Researcher: The target is OmpA/MotB from Liberibacter, with this sequence: MIKELGLSMFIMTTISGCGLASREKKKVFLHKSNDTDIVNKRFGSSLDKAEDEFQMQLQDTGIVVSRIGDMITCYIPVHVSFVSEVFLEKKFLPMLQLIATILNKFPSTVIAIQSHTDSIGTLKNNLLISQERADVIKSYLIQRGVSSNRFISVRGFAYKYPIDTNDTKVGRQNNQRIEIQIFPRGNIKK

The starting design is a 64-residue minibinder: MKDDPEENFQEAKKRLLARGFSEEFVESLREIFYKEFEKAIKNPKVSGGMVVVKFVKYIEFINN

The predicted pose of the binder on its target:
Amino acid sequence: MIKELGLSMFIMTTISGCGLASREKKKVFLHKSNDTDIVNKRFGSSLDKAEDEFQMQLQDTGIVVSRIGDMITCYIPVHVSFVSEVFLEKKFLPMLQLIATILNKFPSTVIAIQSHTDSIGTLKNNLLISQERADVIKSYLIQRGVSSNRFISVRGFAYKYPIDTNDTKVGRQNNQRIEIQIFPRGNIKK
Amino acid sequence: MKDDPEENFQEAKKRLLARGFSEEFVESLREIFYKEFEKAIKNPKVSGGMVVVKFVKYIEFINN
């Protein structure tokens, strides 16, 4: 018995802005259909192999590897990757090399780098620092042979996306992080 | 934040509503969130906050 395949389509119907200009509702065929076939196409075996490689090679490095949907994320704590605001820790460079090597095994993927801070300091300063850290990581990966055209987004976000509370020292340390995100090329047209 | 899927879904919902998604749309994501959350937290190094942020960013990416 063959079930109907759902069609995935996102229709943007809103202008995002202040609270008075919030987004309107969206038509989401993906969310009304049980879209197993579309999900399987997005999560094909090549991304599964990339995830396995990241998990295996980065085991016991302090880098956490996670996957949601068709996105692999490597979480890199700032306290192990940088010795100061924007200078890479020498002992971390071999781990960046491992990441570059894996990225070069899967050249049909694209990369986003997103850098985050805790809430200490001004938004302006935290945007500058987080952006510079993201740029430093990109530059090193390119230096190790990752093609520059694979980087679709390299952004500092300051403290906009906390993963833990900013009310404790441990929570703030957890928020000081860089995320390297890996996607199949066909899912990201921006 | 505990590794309770409902608490983490409520945090993801709060963030998505703040980004202008409707409550009806966000509630439609509940089963997908639970599935992805349960899978992700099998890795003990993955926190609920990591899943929430990644899920919110994923939803934003596929709507751009």

Modeller: All the structures and changes in binding discussed here are computed predictions rather than measurements.

Researcher: For the first trial, summarise the binding consequence of the binder swap p.Phe61His.

Modeller: Predicted binding is essentially unaltered. Position 61 lies in the binder's third helix, and with either phenylalanine or the smaller, more polar histidine there, the binder cannot be placed reliably on the target. There are no dependable contacts to compare, and the starting design stays.

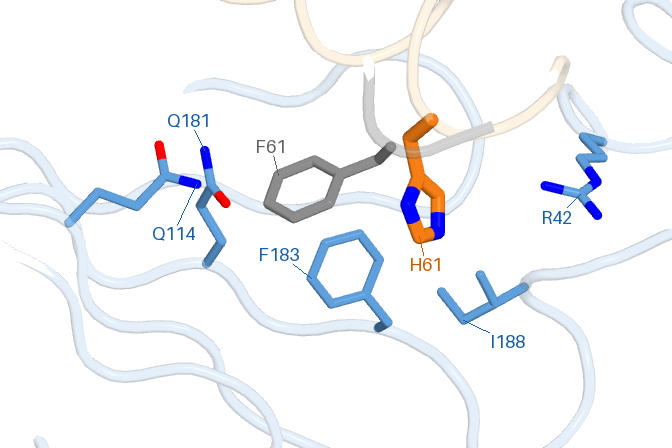
Close-up of p.Phe61His, with the old side chain in gray, the new one in orange, and target residues including Arg42, Phe183 and Ile188 in blue. Throughout, dashed lines are the polar contacts of just the one model drawn; some don't hold up in repeat predictions, and the text doesn't count them.

Researcher: What's the effect of p.Gly49Met on binding?

Modeller: Positive, and the predicted gain is large. The binder now settles into a defined position, with Met49, in its third helix, resting against the target's Ile163. Glycine has no side chain to offer there, so the likely benefit is hydrophobic packing, perhaps helped by methionine's greater tendency to form a helix. This becomes the best design so far.

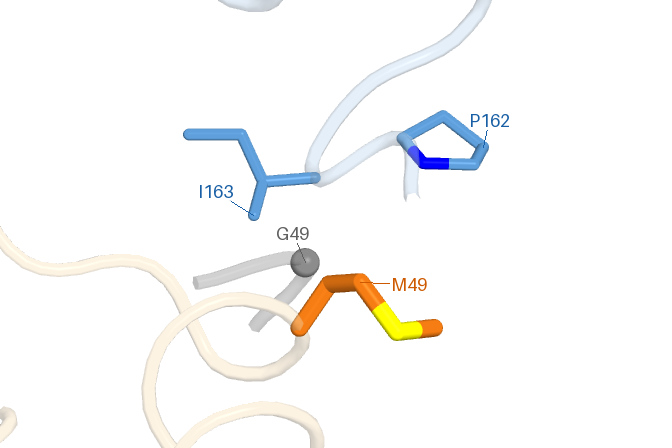
The swap p.Gly49Met, shown with target residues Pro162 and Ile163.

Researcher: Does adding p.Val51Ala make it a better binder?

Modeller: No, it is predicted to be a far worse one. Val51, in the binder's third helix, only grazes the target's Ile68, yet with alanine the binder no longer has a reliable placement. So faint a contact hardly explains the loss. Valine's extra bulk may support the binder's own fold, but that is an inference. Val51 stays.

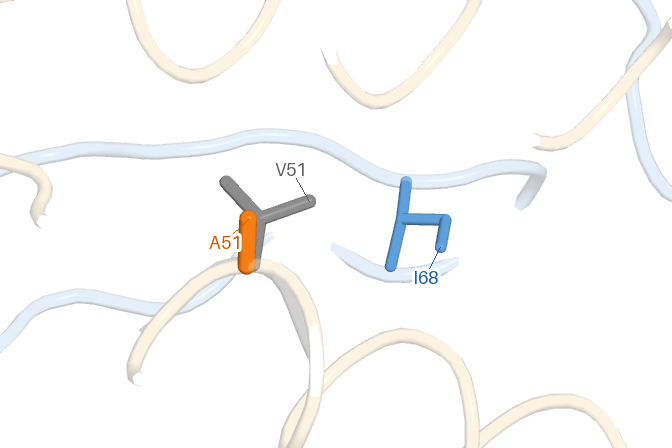
The swap p.Val51Ala, shown with target residue Ile68.

Researcher: Predict the consequence of p.Met49Gln for target engagement.

Modeller: Probably weaker engagement. Glutamine still lies against the target's Ile163 and adds a hydrogen bond to the backbone of neighbouring Pro162. But the binder shifts, separating its Leu29 from the target's Val39 and its Val53 from the target's Ile163. Taken together, glycine, glutamine and methionine suggest that a long side chain helps seat the binder, and that a nonpolar one suits this patch best. Met49 is kept.

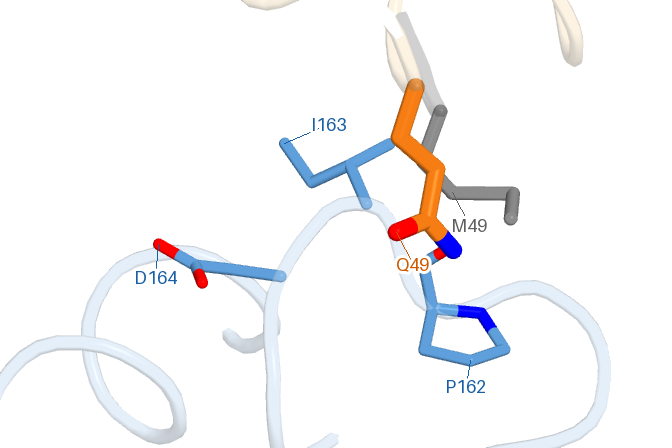
The swap p.Met49Gln, shown with target residues Pro162, Ile163 and Asp164.

Researcher: Does p.Asn43Met reduce the binder's affinity for the target?

Modeller: Yes, it reduces the predicted affinity. Asn43, in the loop before the binder's third helix, brushes the target's strand residues Val64 and Val65. Methionine leans on the target's Gln55 instead. That polar partner may offer little reward to a hydrophobic side chain, or asparagine may suit the loop's shape better. The swap is dropped.

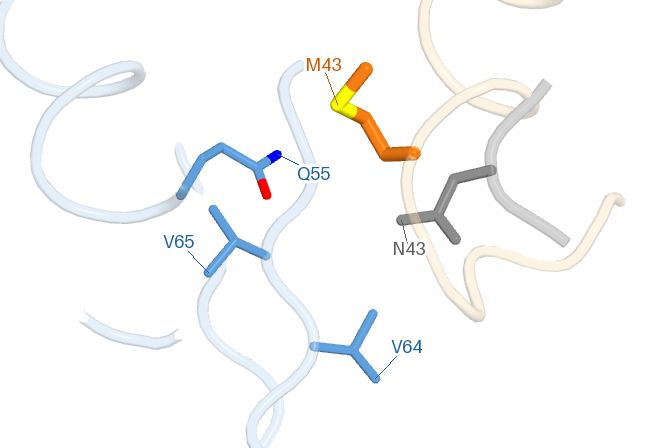
The swap p.Asn43Met, shown with target residues Gln55, Val64 and Val65.

Researcher: Describe the change in predicted affinity resulting from p.Lys45Arg.

Modeller: Predicted affinity holds about steady. The binder moves somewhat, but either residue at this loop position rests on the target's Val64. Both carry a positive charge at the end of a hydrocarbon stem, which plausibly makes them interchangeable against valine. The best design so far keeps Lys45.

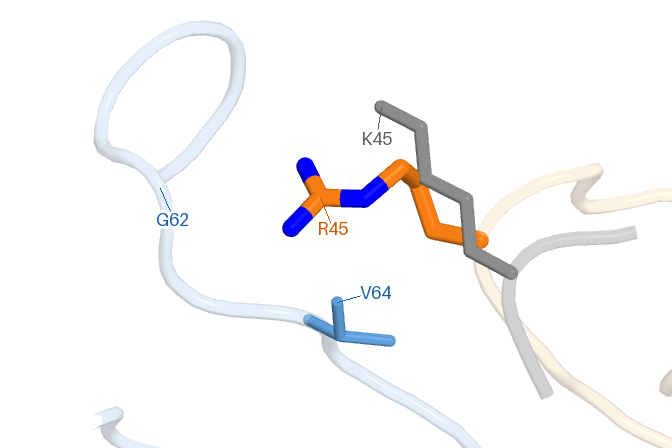
The swap p.Lys45Arg, shown with target residues Gly62 and Val64.

Researcher: Summarise what p.Glu24Val means for binding.

Modeller: Reduced binding is predicted. In this trial neither side chain at position 24, in the binder's second helix, keeps a consistent contact with the target, so contacts don't explain the result, although the binder shifts. Valine removes a charge and is less comfortable in a helix, and either could matter. Glu24 remains.

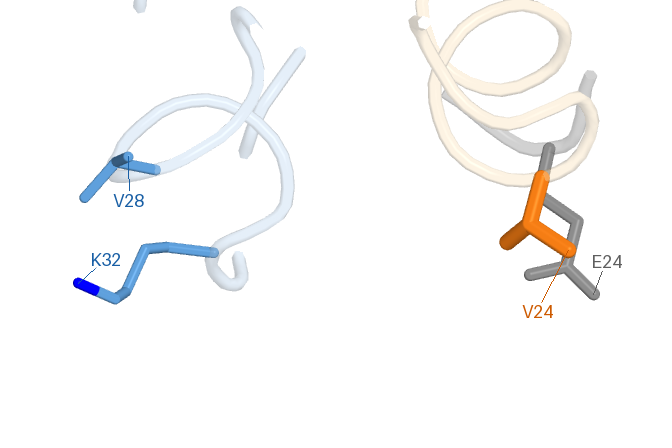
The swap p.Glu24Val, shown with target residues Val28 and Lys32.

Researcher: How does p.Val46Lys affect binding?

Modeller: Negatively, by a large predicted margin. The binder's loop residue Val46 makes only glancing contact with the target's Val64 and Ser66, but with lysine no dependable binding arrangement emerges. A long, charged side chain may be hard to accommodate where a compact, nonpolar one sits, whether against the target or within the binder. Val46 stays.

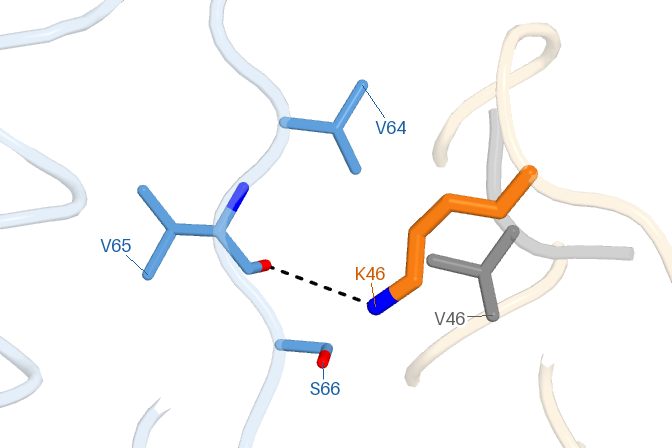
The swap p.Val46Lys, shown with target residues Val64, Val65 and Ser66.

Researcher: Does p.Lys54Gln make this a better binder?

Modeller: Yes, it is predicted to. Lys54, in the binder's third helix, lies against the target's strand residues Met71, Thr73 and Tyr75 and forms a salt bridge with its Glu179. Glutamine keeps that packing and trades the salt bridge for hydrogen bonds to the target's Thr73, Tyr75, Glu179 and Gln181. Its amide can both donate and accept hydrogen bonds, whereas lysine's amine only donates, which may explain the better fit to this polar cluster.

The binder also shifts. Its Lys57 takes over the salt bridge to the target's Glu179, while coming close to the like-charged target Arg177, and its Arg19 gains a hydrogen bond to the target's Tyr161. Gln54 joins Met49 in the best design so far.

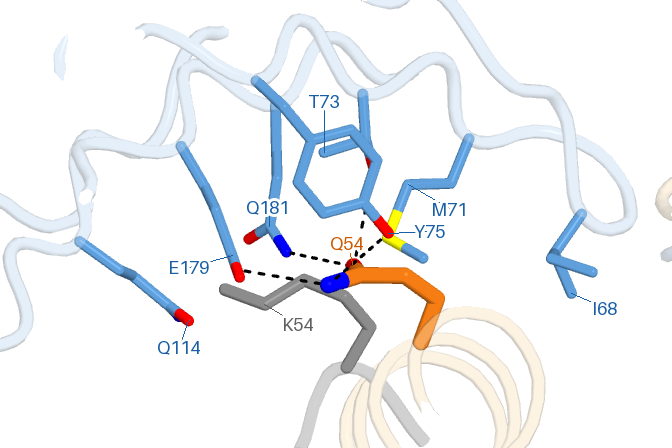
The swap p.Lys54Gln, shown with target residues including Met71, Thr73, Tyr75, Glu179 and Gln181.

Researcher: What do you predict for target engagement with p.Glu36Leu?

Modeller: Probably much weaker engagement. Glu36, in the binder's second helix, sits against the target's Phe43 and hydrogen-bonds to the backbone of the target's Gly69. Leucine keeps the first contact and reaches the target's Ile68, but its side chain cannot make that bond. The binder moves, and its Phe55 and Ile59 both come away from the target's Phe43. Glutamate seems to act as a polar anchor that aligns the hydrophobic packing around it, and it is retained.

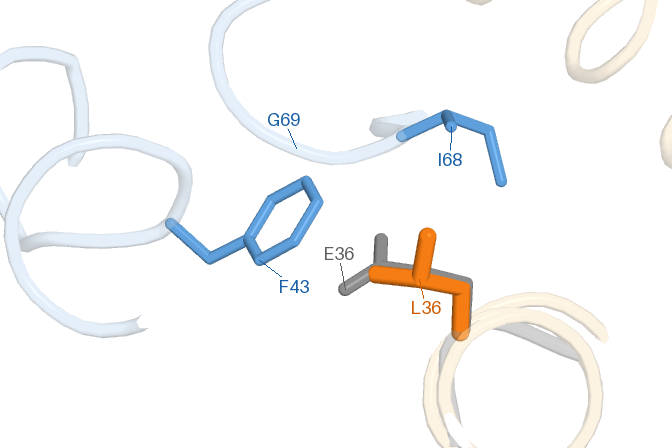
The swap p.Glu36Leu, with the old binder overlaid on the new pose and target residues Phe43, Ile68 and Gly69 drawn.

Researcher: Does p.Tyr58Asp reduce affinity?

Modeller: No, it leaves predicted affinity about as it is, but the binder sits in a different way. Tyr58, in the binder's third helix, hydrogen-bonds to the backbone of the target's Arg42 and Asp70 and nestles among those residues and the target's Phe43, Ile68, Gly69 and Met71. Aspartate instead touches the target's Ile11. Because the two arrangements differ, the tie doesn't show that tyrosine is dispensable at its own site. Tyr58 stays.

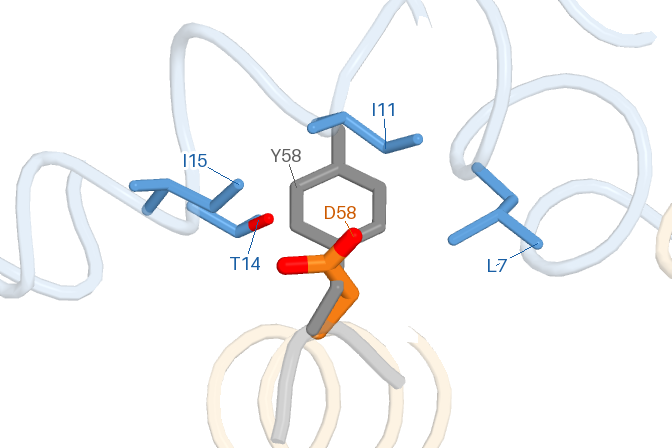
The swap p.Tyr58Asp, with the old binder overlaid on the new pose and target residues Leu7, Ile11, Thr14 and Ile15 drawn.

Researcher: Describe how predicted affinity responds to p.Met50Val.

Modeller: Predicted affinity falls sharply. Both side chains, in the binder's third helix, meet the target's Tyr75 and Ile163, but the binder shifts and its Arg19 loses the hydrogen bond to the target's Tyr161. Those contacts alone don't account for so large a drop. Short, beta-branched valine may fill the space less well than flexible methionine, or strain the helix. Met50 is kept.

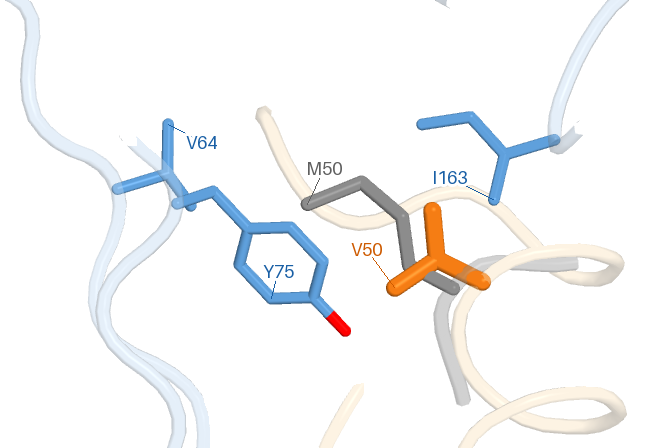
The swap p.Met50Val, shown with target residues Val64, Tyr75 and Ile163.

Researcher: Summarise the binding consequence of p.Asn63Glu.

Modeller: Enhanced binding is predicted. Asn63, at the end of the binder's third helix, has no lasting target contact, while glutamate lightly touches the target's helical residues Leu30 and Ile38. Such slight contacts leave the gain largely unexplained, though a negative charge may suit a target region rich in lysine and arginine. The bond from binder Arg19 to target Tyr161 disappears here too, so it seems not to be essential. Glu63 is carried into the best design so far.

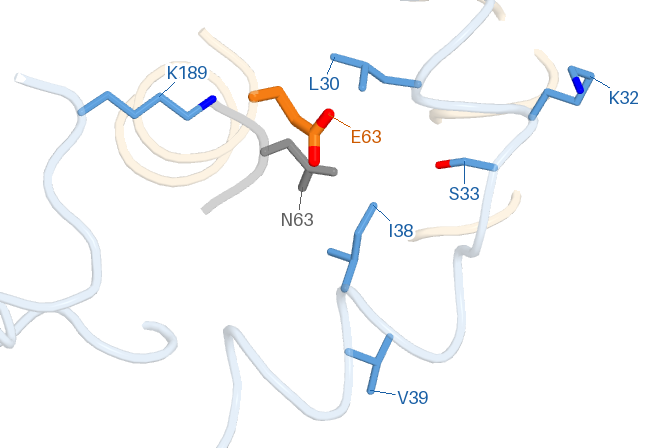
The swap p.Asn63Glu, shown with target residues including Leu30, Lys32, Ile38 and Lys189.

Researcher: What's the effect of p.Glu63Phe on binding?

Modeller: Negative, according to the prediction. In place of glutamate's light touch, phenylalanine presses against the target's Asp35, Ile38 and Val39. The binder shifts toward the target's Phe29, meeting it through backbone hydrogen bonds from binder Gly20 and Ser22 and packing from binder Phe21. Meanwhile the binder's Ile59 leaves the target's Phe43. The added contacts apparently fail to make up for that disturbed packing or for the lost charge. Glu63 stays.

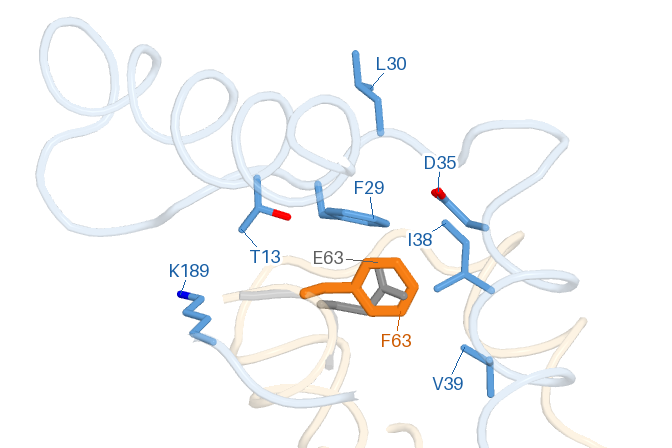
The swap p.Glu63Phe, shown with target residues including Phe29, Asp35, Ile38 and Val39.

Researcher: Does p.Ile62Ala give a better binder?

Modeller: No, a worse one is predicted. Ile62, in the binder's third helix, rests against the target's Arg42, whereas alanine makes no sustained contact, presumably because it is too short. The binder shifts and its Arg19 regains the hydrogen bond to the target's Tyr161, but that does not offset the loss. Ile62 is retained.

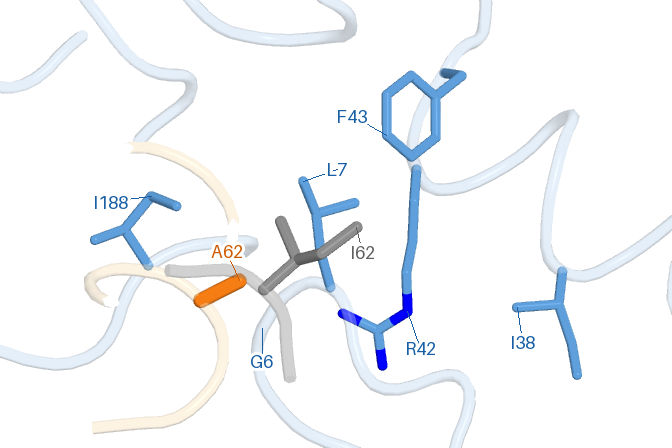
The swap p.Ile62Ala, shown with target residues including Ile38, Arg42 and Phe43.

Researcher: Which design is best overall?

Modeller: The one combining p.Gly49Met, p.Lys54Gln and p.Asn63Glu. It is predicted to bind far better than the start, and its interface is modelled with confidence.

Its sequence is: MKDDPEENFQEAKKRLLARGFSEEFVESLREIFYKEFEKAIKNPKVSGMMVVVQFVKYIEFIEN

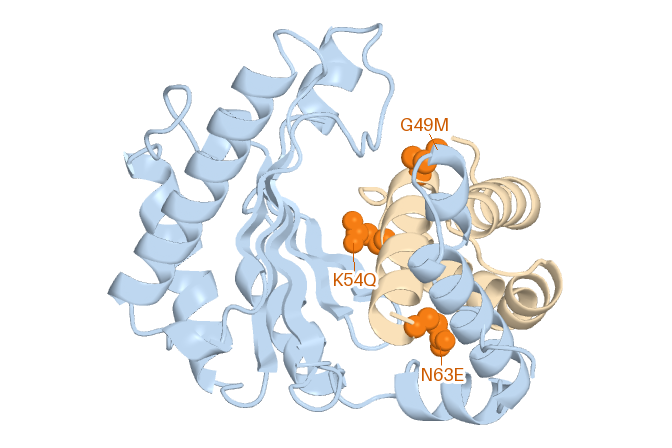
The whole final complex, with the target in pale blue, the binder in pale orange, and the changed binder side chains Met49, Gln54 and Glu63 as orange spheres.

Researcher: What does this target want from a binder?

Modeller: The predictions favor an interface carried mainly by the binder's third helix. Long, flexible, nonpolar side chains at binder positions 49 and 50 cover the target's Ile163, with Met50 also reaching the target's Tyr75. A neutral amide at binder position 54 suits the target's Thr73 and Tyr75, the hydrogen-bond partners it keeps in the final design, while binder Lys57 pairs with target Glu179.

Around the target's Phe43 sit the binder's Ile32, Phe55, Tyr58 and Ile59, although no trial establishes their separate contributions. Beside them, the predictions favor glutamate at binder position 36 to hold the target's Gly69 backbone, a side chain at 62 large enough to reach the target's Arg42, and glutamate over asparagine or phenylalanine at 63.

On the binder, they disfavor trimming Val51 or Ile62 to alanine, putting valine at 24 or 50, and placing methionine at 43 or lysine at 46 in the loop. They also disfavor swaps that gain a local contact while loosening the existing packing on the target's Phe43 or Ile163.